# Nanobody design against a bacterial gamma-butyrobetaine hydroxylase-like domain

The target is a bacterial gamma-butyrobetaine hydroxylase-like N-terminal domain-containing protein.

Target sequence: MATPRPTEITLHQQSRRLDIAFDDGQRFELPCEYLRVFSPSAEVRGHGPGQEVLQTGQRNVEISAIEPVGVYAVKLVFSDGHDTGLYSWDYLYDLGARQVSNWKSYLARLDQAGASRDVASPSPPKGKGGCSA

Starting nanobody, numbered sequentially: EVQLVESGGGLVQPGGSLRLSCAASGFPFILLTNAWYRQAPGKGRELVAGITTSGSTKYADSVKGRFTISRDNAKNTLYLQMNSLRPEDTAVYYCAADISHVGKPFEDLDYWGQGTLVTVSS

The predicted pose of the binder on its target:
Amino acid sequence: MATPRPTEITLHQQSRRLDIAFDDGQRFELPCEYLRVFSPSAEVRGHGPGQEVLQTGQRNVEISAIEPVGVYAVKLVFSDGHDTGLYSWDYLYDLGARQVSNWKSYLARLDQAGASRDVASPSPPKGKGGCSA
Amino acid sequence: EVQLVESGGGLVQPGGSLRLSCAASGFPFILLTNAWYRQAPGKGRELVAGITTSGSTKYADSVKGRFTISRDNAKNTLYLQMNSLRPEDTAVYYCAADISHVGKPFEDLDYWGQGTLVTVSS
């Protein structure tokens, strides 16, 4: 299976956006907030199904560094100190392709929890590691 | 881990030419913005030439028309062709790279080679 490969990665610090293009012609504009709240790290995903930790208060988060990890991924270092997510090219592609539906789902989760993009909430008791802002 | 190894430095007479190479490994080369920097004795590092992932180039005023930066993506290699060399071009030349940033594509690069010495002397 020919996995799309990135041909460009560009960080826009002032717009808080990571732009990525793939060799299949797709181009995605991924807000730093989106990347942060969908981080693939255990702190966000938990250690099993149903253990995902709702991320809050991340509207203004920035990416402070992008660190190559092997030839198939990058680590994104965020301004809130979160640096445990390894974003494979496949995952970045999936995030781009599903951006609208993922974001809509995230906003619904915030509403259901009474949480906010602007104010960090305490971590739920079940979450592992959780958000620590 | 991005690794950069320069080669091609040496002693050359004024007016001569030299081609520097930088072999890159440890990350897809096509995703990197690249630059050559140099550091003369007693001076800070200065940008000599840069090339973005899209192929746009920038040169220091002191080298325009004499130096050419280029890339060979199939060989994962960055080049600097240096023509009409002058004694003031004497420096350690460094290959540098990073993922692209808008507005300042050649500043604050994270990955550096160890350098190759170029001496231009009669």
């Amino acid at each position: 299976m020919a996995t799309p490969r990135p041909t460009e990665i560009t960080l826009h610090q002032q717009s808080r956006r990571l732009d990525i293009a793939f060799d299949d012609g797709q181009r995605f504009e991924l807000p730093c907030e989106y990347l942060r709240v969908f981080s693939p790290s255990a702190e966000v995903r938990g250690h099993g199904p149903g253990q995902e930790v709702l991320q809050t208060g991340q509207r203004n988060v920035e990416i402070s560094a992008i660190e190559p990890v092997g030839v198939y991924a990058v680590k994104l270092v965020f301004s809130d100190g979160h640096d445990t997510g390894l974003y494979s090219w496949d995952y970045l592609y999936d995030l781009g392709a599903r951006q609208v539906s993922n974001w809509k789902s995230y906003l619904a989760r915030l509403d259901q929890a009474g949480a906010s993009r602007d104010v960090a909430s305490p971590s739920p008791p079940k979450g592992k590691g959780g958000c620590s802002a | 881990e991005v690794q950069l190894v320069e080669s091609g430095g040496g002693l050359v007479q004024p007016g001569g030419s030299l081609r520097l190479s930088c072999a890159a490994s440890g990350f897809p080369f096509i995703l990197l913005t690249n630059a050559w920097y140099r550091q003369a004795p007693g001076k800070g590092r200065e940008l000599v030439a840069g090339i973005t992932t899209s192929g746009s180039t920038k040169y220091a005023d002191s080298v325009k028309g004499r130096f050419t930066i280029s890339r060979d993506n199939a060989k994962n290699t960055l080049y600097l062709q240096m023509n009409s060399l002058r004694p003031e071009d004497t420096a350690v030349y460094y290959c540098a790279a990073d993922i692209s940033h808008v507005g300042k594509p050649f500043e604050d690069l994270d990955y550096w080679g160890q350098g190759t010495l170029v001496t231009v002397s009669s």

Every structure, gain, loss and neutral result described here is computed rather than measured.

## 1. Ser100Leu

Problem: What happens when the binder's CDR3 takes a larger, nonpolar side chain through Ser100Leu?

Solution: The predicted effect is strongly negative. Ser100 lies against target Thr10 and forms a backbone-to-backbone hydrogen bond with target Leu11, whereas the variant cannot be placed reliably. Leucine may be too bulky where the backbones meet.

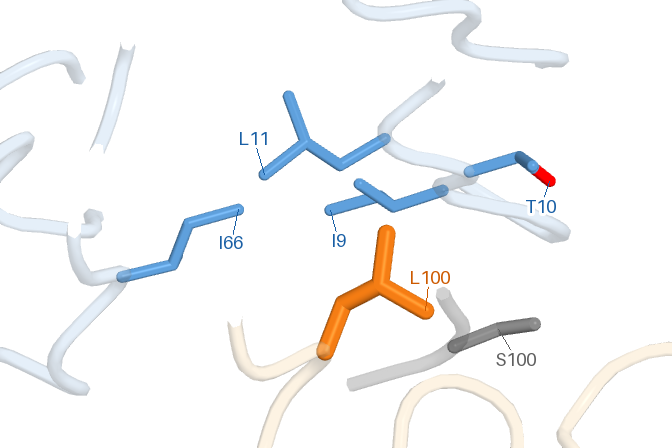
Ser100Leu, with the old side chain gray, the new one orange, and target Ile9, Thr10, Leu11 and Ile66 blue. These views use one predicted model apiece and draw its polar contacts as dashes; the text follows the consensus of the predictions, so the two can differ.

## 2. Ile30Leu

Problem: Does moving a side-chain branch in CDR1 with Ile30Leu matter?

Solution: The substitution is computed to be neutral and is not kept. Ile30 grazes target Pro6 and Thr7, while leucine rests on Thr7. This peripheral position seems to accept either shape.

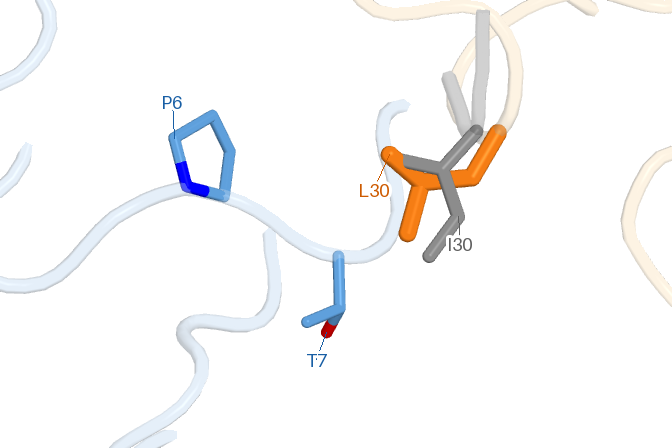
Ile30Leu beside target Pro6 and Thr7.

## 3. Phe27Leu

Problem: How does Phe27Leu, which makes an aromatic CDR1 residue aliphatic, fare?

Solution: It comes out far behind in the prediction. Phe27 sits against target Pro68, Val74 and Trp89; with leucine, no dependable binding arrangement emerges. This hydrophobic patch probably needs the broad ring.

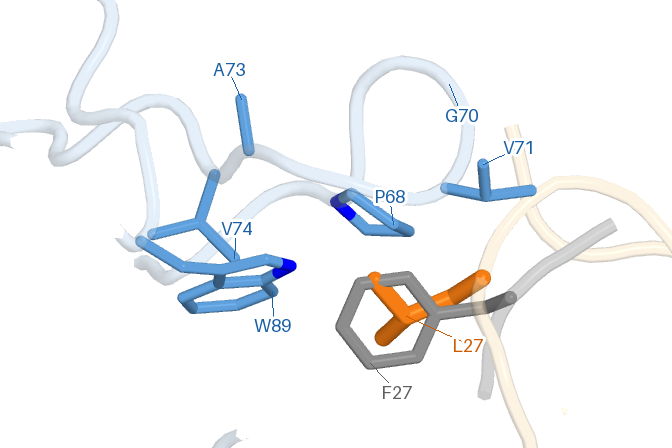
Phe27Leu with target Pro68, Val74 and Trp89.

## 4. His101Arg

Problem: What does His101Arg, a longer, positively charged side chain in CDR3, do?

Solution: It is computed to be favorable, and this variant replaces the starting design as the reference. Histidine touches target Leu11, while arginine instead hydrogen-bonds to the backbone of target Ser64. Its reach and hydrogen-bond donors plausibly account for the gain.

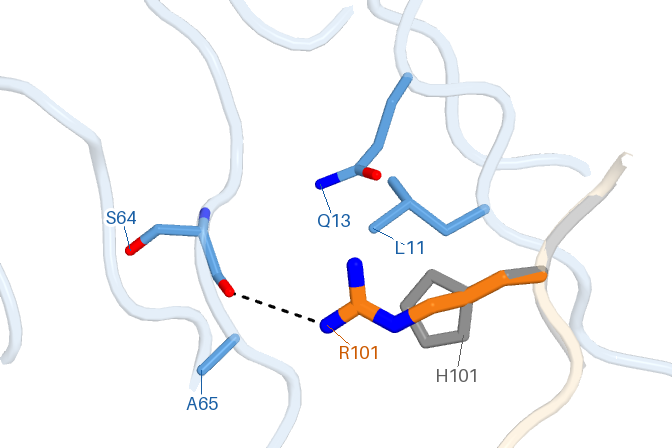
His101Arg near target Leu11, Gln13 and Ser64.

## 5. Leu31His

Problem: How does CDR1 respond to the polar ring of Leu31His?

Solution: The substitution is computed to be highly unfavorable. Leu31 nestles among target Pro6, Thr7, Glu8, Ile9 and Trp89, but the variant's placement is uncertain. Burying histidine's polar nitrogens there is likely costly.

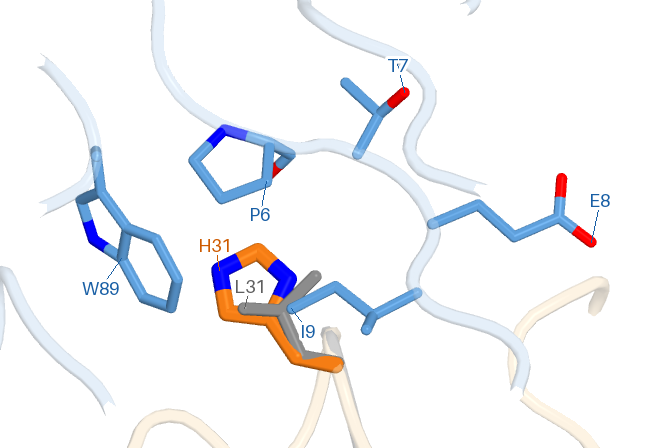
Leu31His among target Pro6, Ile9 and Trp89.

## 6. Tyr111Asp

Problem: What follows when Tyr111Asp puts a short acidic residue at the end of CDR3?

Solution: The variant comes out level in the prediction, so Tyr111 stays. Tyrosine leans on target Pro68, and aspartate makes no lasting contact, suggesting that this interaction contributes little.

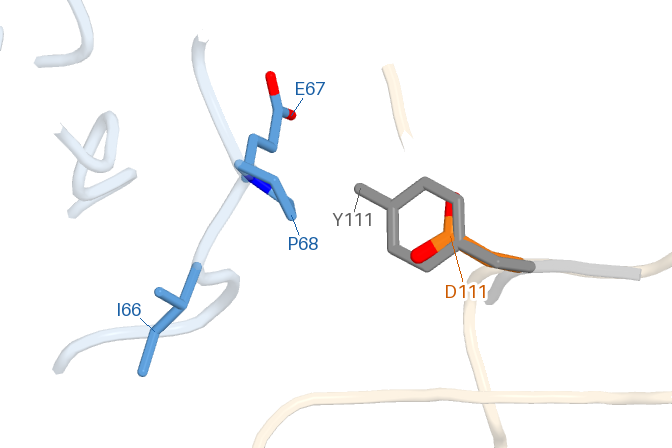
Tyr111Asp near target Ile66, Glu67 and Pro68.

## 7. Asn34Met

Problem: What is the effect of Asn34Met, a polar-to-hydrophobic substitution in CDR1?

Solution: The predicted effect is positive, and Met34 joins Arg101 in the reference. Neither asparagine nor methionine steadily touches the target, so contacts do not explain the gain. An effect within the nanobody itself is possible.

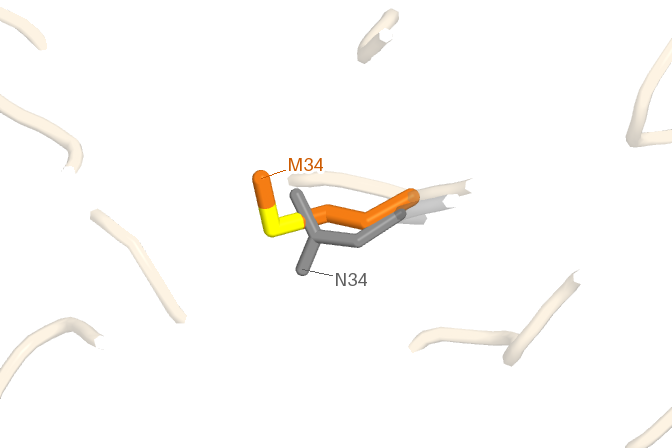
Asn34Met, with no target residue close enough to draw.

## 8. Phe27Tyr

Problem: What does adding a hydroxyl to the CDR1 ring through Phe27Tyr change?

Solution: The prediction puts this variant far behind. Tyrosine keeps target Pro68 and Trp89, adds Gly70 and Val71, and hydrogen-bonds to the Ala73 backbone, but loses Val74. The hydroxyl may displace the ring from its hydrophobic seat, so extra contacts need not mean a better fit.

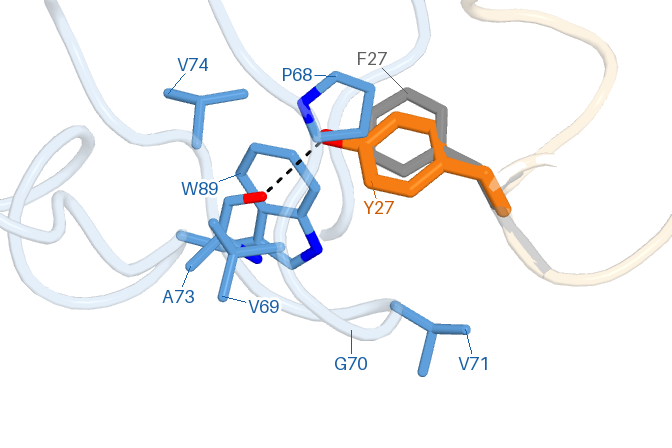
Phe27Tyr with target Pro68, Gly70, Val71, Ala73, Val74 and Trp89.

## 9. Leu31Ser

Problem: How does Leu31Ser, a small polar replacement in CDR1, compare with the reference?

Solution: Its predicted effect is sharply negative. Leucine's packing against target Pro6 through Ile9 and Trp89 gives way to an unreliable complex. Serine is probably too short and polar to cover that surface.

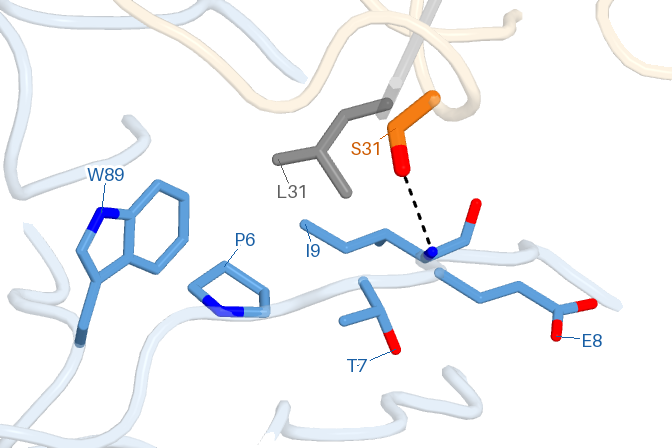
Leu31Ser beside target Pro6 through Ile9 and Trp89.

## 10. Phe27Met

Problem: What happens with Phe27Met, which gives CDR1 a flexible hydrophobic chain?

Solution: It is computed to be very unfavorable. Without the ring against target Pro68, Val74 and Trp89, the binder finds no convincing position. Hydrophobicity alone appears insufficient, pointing to a need for a flat, rigid shape.

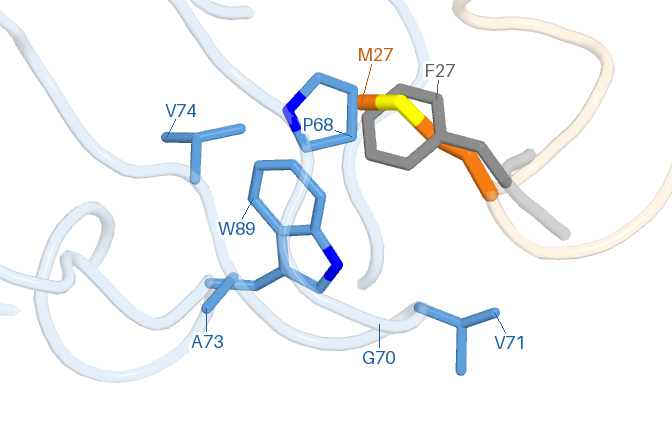
Phe27Met facing target Pro68, Val74 and Trp89.

## 11. Gly103Tyr

Problem: What comes of Gly103Tyr, which adds a large ring to CDR3?

Solution: The variant comes out far ahead in the prediction and becomes the reference. Glycine has no stable target contact, whereas tyrosine packs against target Gln13 and hydrogen-bonds to it through its own backbone.

Neighboring binder residues gain too: Ser100 hydrogen-bonds to target Thr10, Arg101 lies against Gln13, and Val102 adds a backbone hydrogen bond to Gln13. Replacing flexible glycine may settle the whole loop along the target.

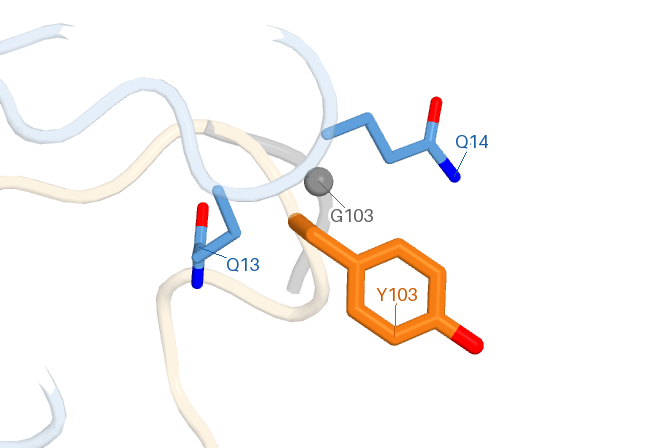
Gly103Tyr beside target Gln13 and Gln14.

## 12. Ser54Gly

Problem: Does removing a CDR2 side chain with Ser54Gly make a difference?

Solution: The predicted effect is neutral, and Ser54 remains. Neither residue engages the target consistently, which fits a position outside the interface.

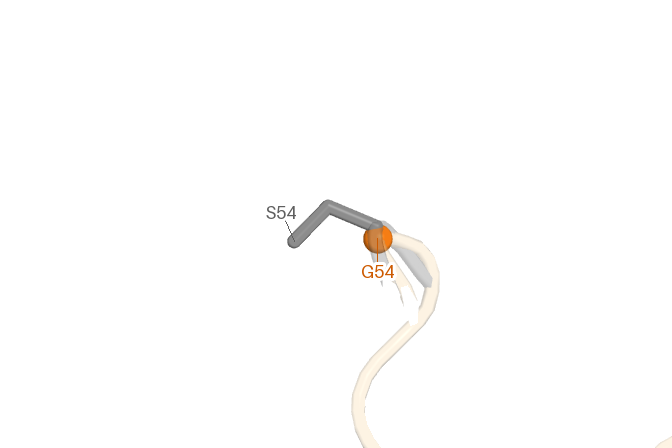
Ser54Gly, with no target residue near enough to show.

## 13. Phe27Leu with Met34, Arg101 and Tyr103

Problem: How does Phe27Leu fare now that the reference carries these substitutions?

Solution: It is computed to be strongly unfavorable again. This time the model shows leucine reaching target Pro68 and Trp89 but missing Val74. Binder Val2 also loses its contact with Pro68, and binder Ser100 its hydrogen bond to target Thr10. A poor fit here seems to spread across the interface.

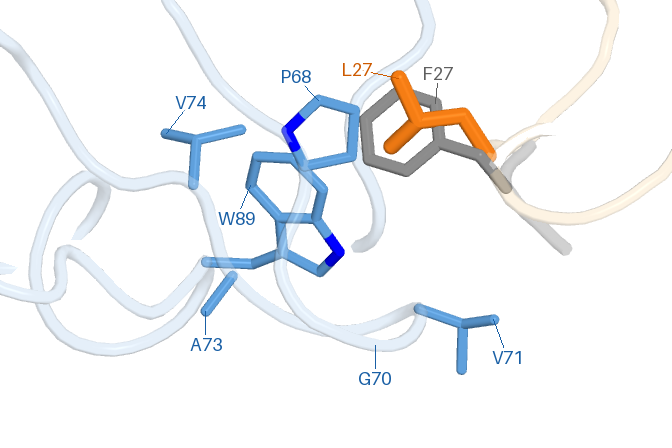
Phe27Leu against target Pro68, Val74 and Trp89.

## 14. Ile99Leu

Problem: What does exchanging isomers in CDR3 through Ile99Leu do?

Solution: The prediction is roughly a tie, and Ile99 is retained. In the reference, isoleucine contacts target Ile66; leucine also reaches Ile9 and Pro68. Either hydrophobic shape appears adequate, despite leucine's wider footprint.

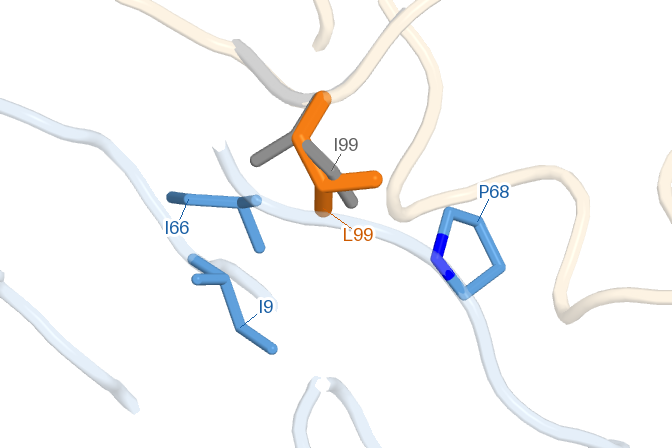
Ile99Leu among target Ile9, Ile66 and Pro68.

## 15. Arg101Phe

Problem: What if Arg101Phe trades a CDR3 charge for an aromatic ring?

Solution: The variant falls far behind in the prediction. Arginine lies along target Gln13, while phenylalanine turns to target Leu11, and binder Ser100 loses its hydrogen bond to target Thr10. Since the original histidine also touches Leu11, a long, flexible polar chain may suit this loop better than a ring.

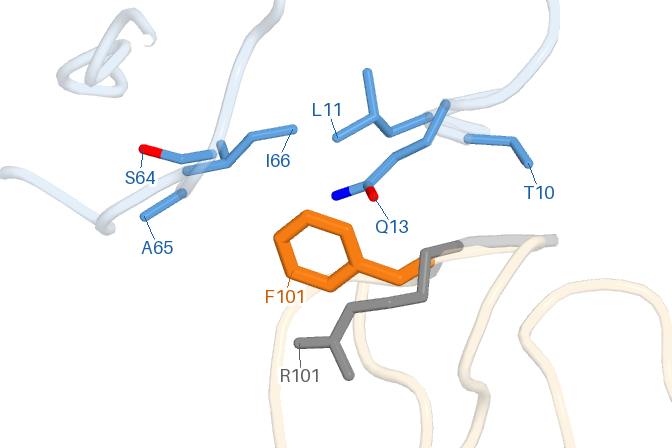
Arg101Phe near target Thr10, Leu11 and Gln13.

## 16. Leu31Tyr

Problem: What results from enlarging a CDR1 side chain with Leu31Tyr?

Solution: A large negative effect is predicted. Tyrosine retains target Pro6, Thr7, Ile9 and Trp89 and hydrogen-bonds to the Pro6 backbone, but loses Glu8. Taken with histidine and serine, this suggests a site matched to leucine's size and nonpolar character.

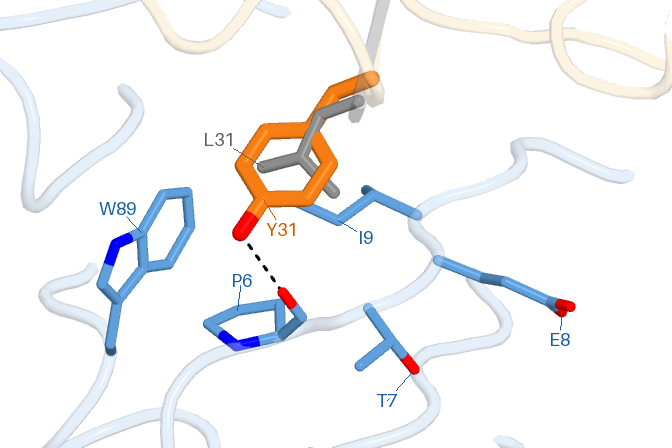
Leu31Tyr with target Pro6 through Ile9 and Trp89.

## 17. Tyr103Arg

Problem: How does Tyr103Arg, which replaces a CDR3 ring with a charged chain, compare?

Solution: It is computed to be highly unfavorable. The backbone hydrogen bond to target Gln13 survives, but the packing against that residue disappears. Tyrosine's benefit therefore seems to depend on its ring, beyond simply replacing glycine.

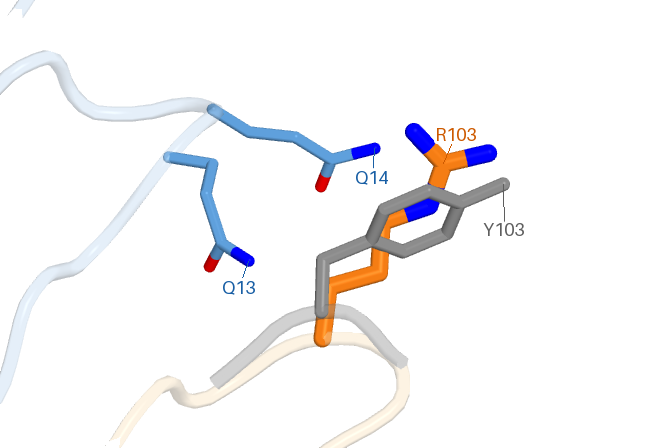
Tyr103Arg beside target Gln13 and Gln14.

## What the predictions favor

The best design is variant 11, which carries Asn34Met, His101Arg and Gly103Tyr. It comes out far ahead of the starting nanobody in the prediction, with a confidently modelled interface.

Final sequence: EVQLVESGGGLVQPGGSLRLSCAASGFPFILLTMAWYRQAPGKGRELVAGITTSGSTKYADSVKGRFTISRDNAKNTLYLQMNSLRPEDTAVYYCAADISRVYKPFEDLDYWGQGTLVTVSS

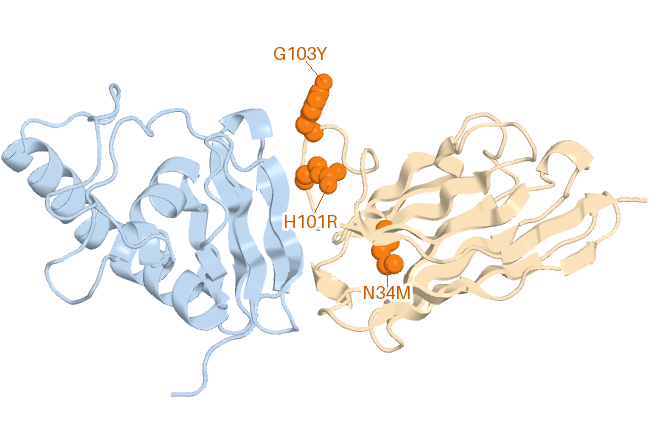
The final complex, with the target pale blue, the binder pale orange, and the side chains from Asn34Met, His101Arg and Gly103Tyr as orange spheres.

In CDR1, the predictions favor closely fitted hydrophobic anchors around target Trp89: phenylalanine at binder position 27, against target Pro68 and Val74, and leucine at 31, against target Pro6 through Ile9. Methionine is preferred to asparagine at 34, although it makes no steady target contact.

In CDR3, they favor backbone pairing of binder Ser100 and Val102 with target Leu11, supported by a small residue at 100. A long polar arginine at 101 and an aromatic tyrosine at 103 then rest on target Gln13. Binder positions 30, 54, 99 and 111 tolerate the one alternative tried at each.

The predictions argue against removing or hydroxylating the ring at 27, placing polar or aromatic residues at 31, adding bulk at 100, putting a ring at 101, or giving up the ring at 103. At the CDR1 anchors, a new hydrogen bond is not expected to make up for a disturbed hydrophobic fit.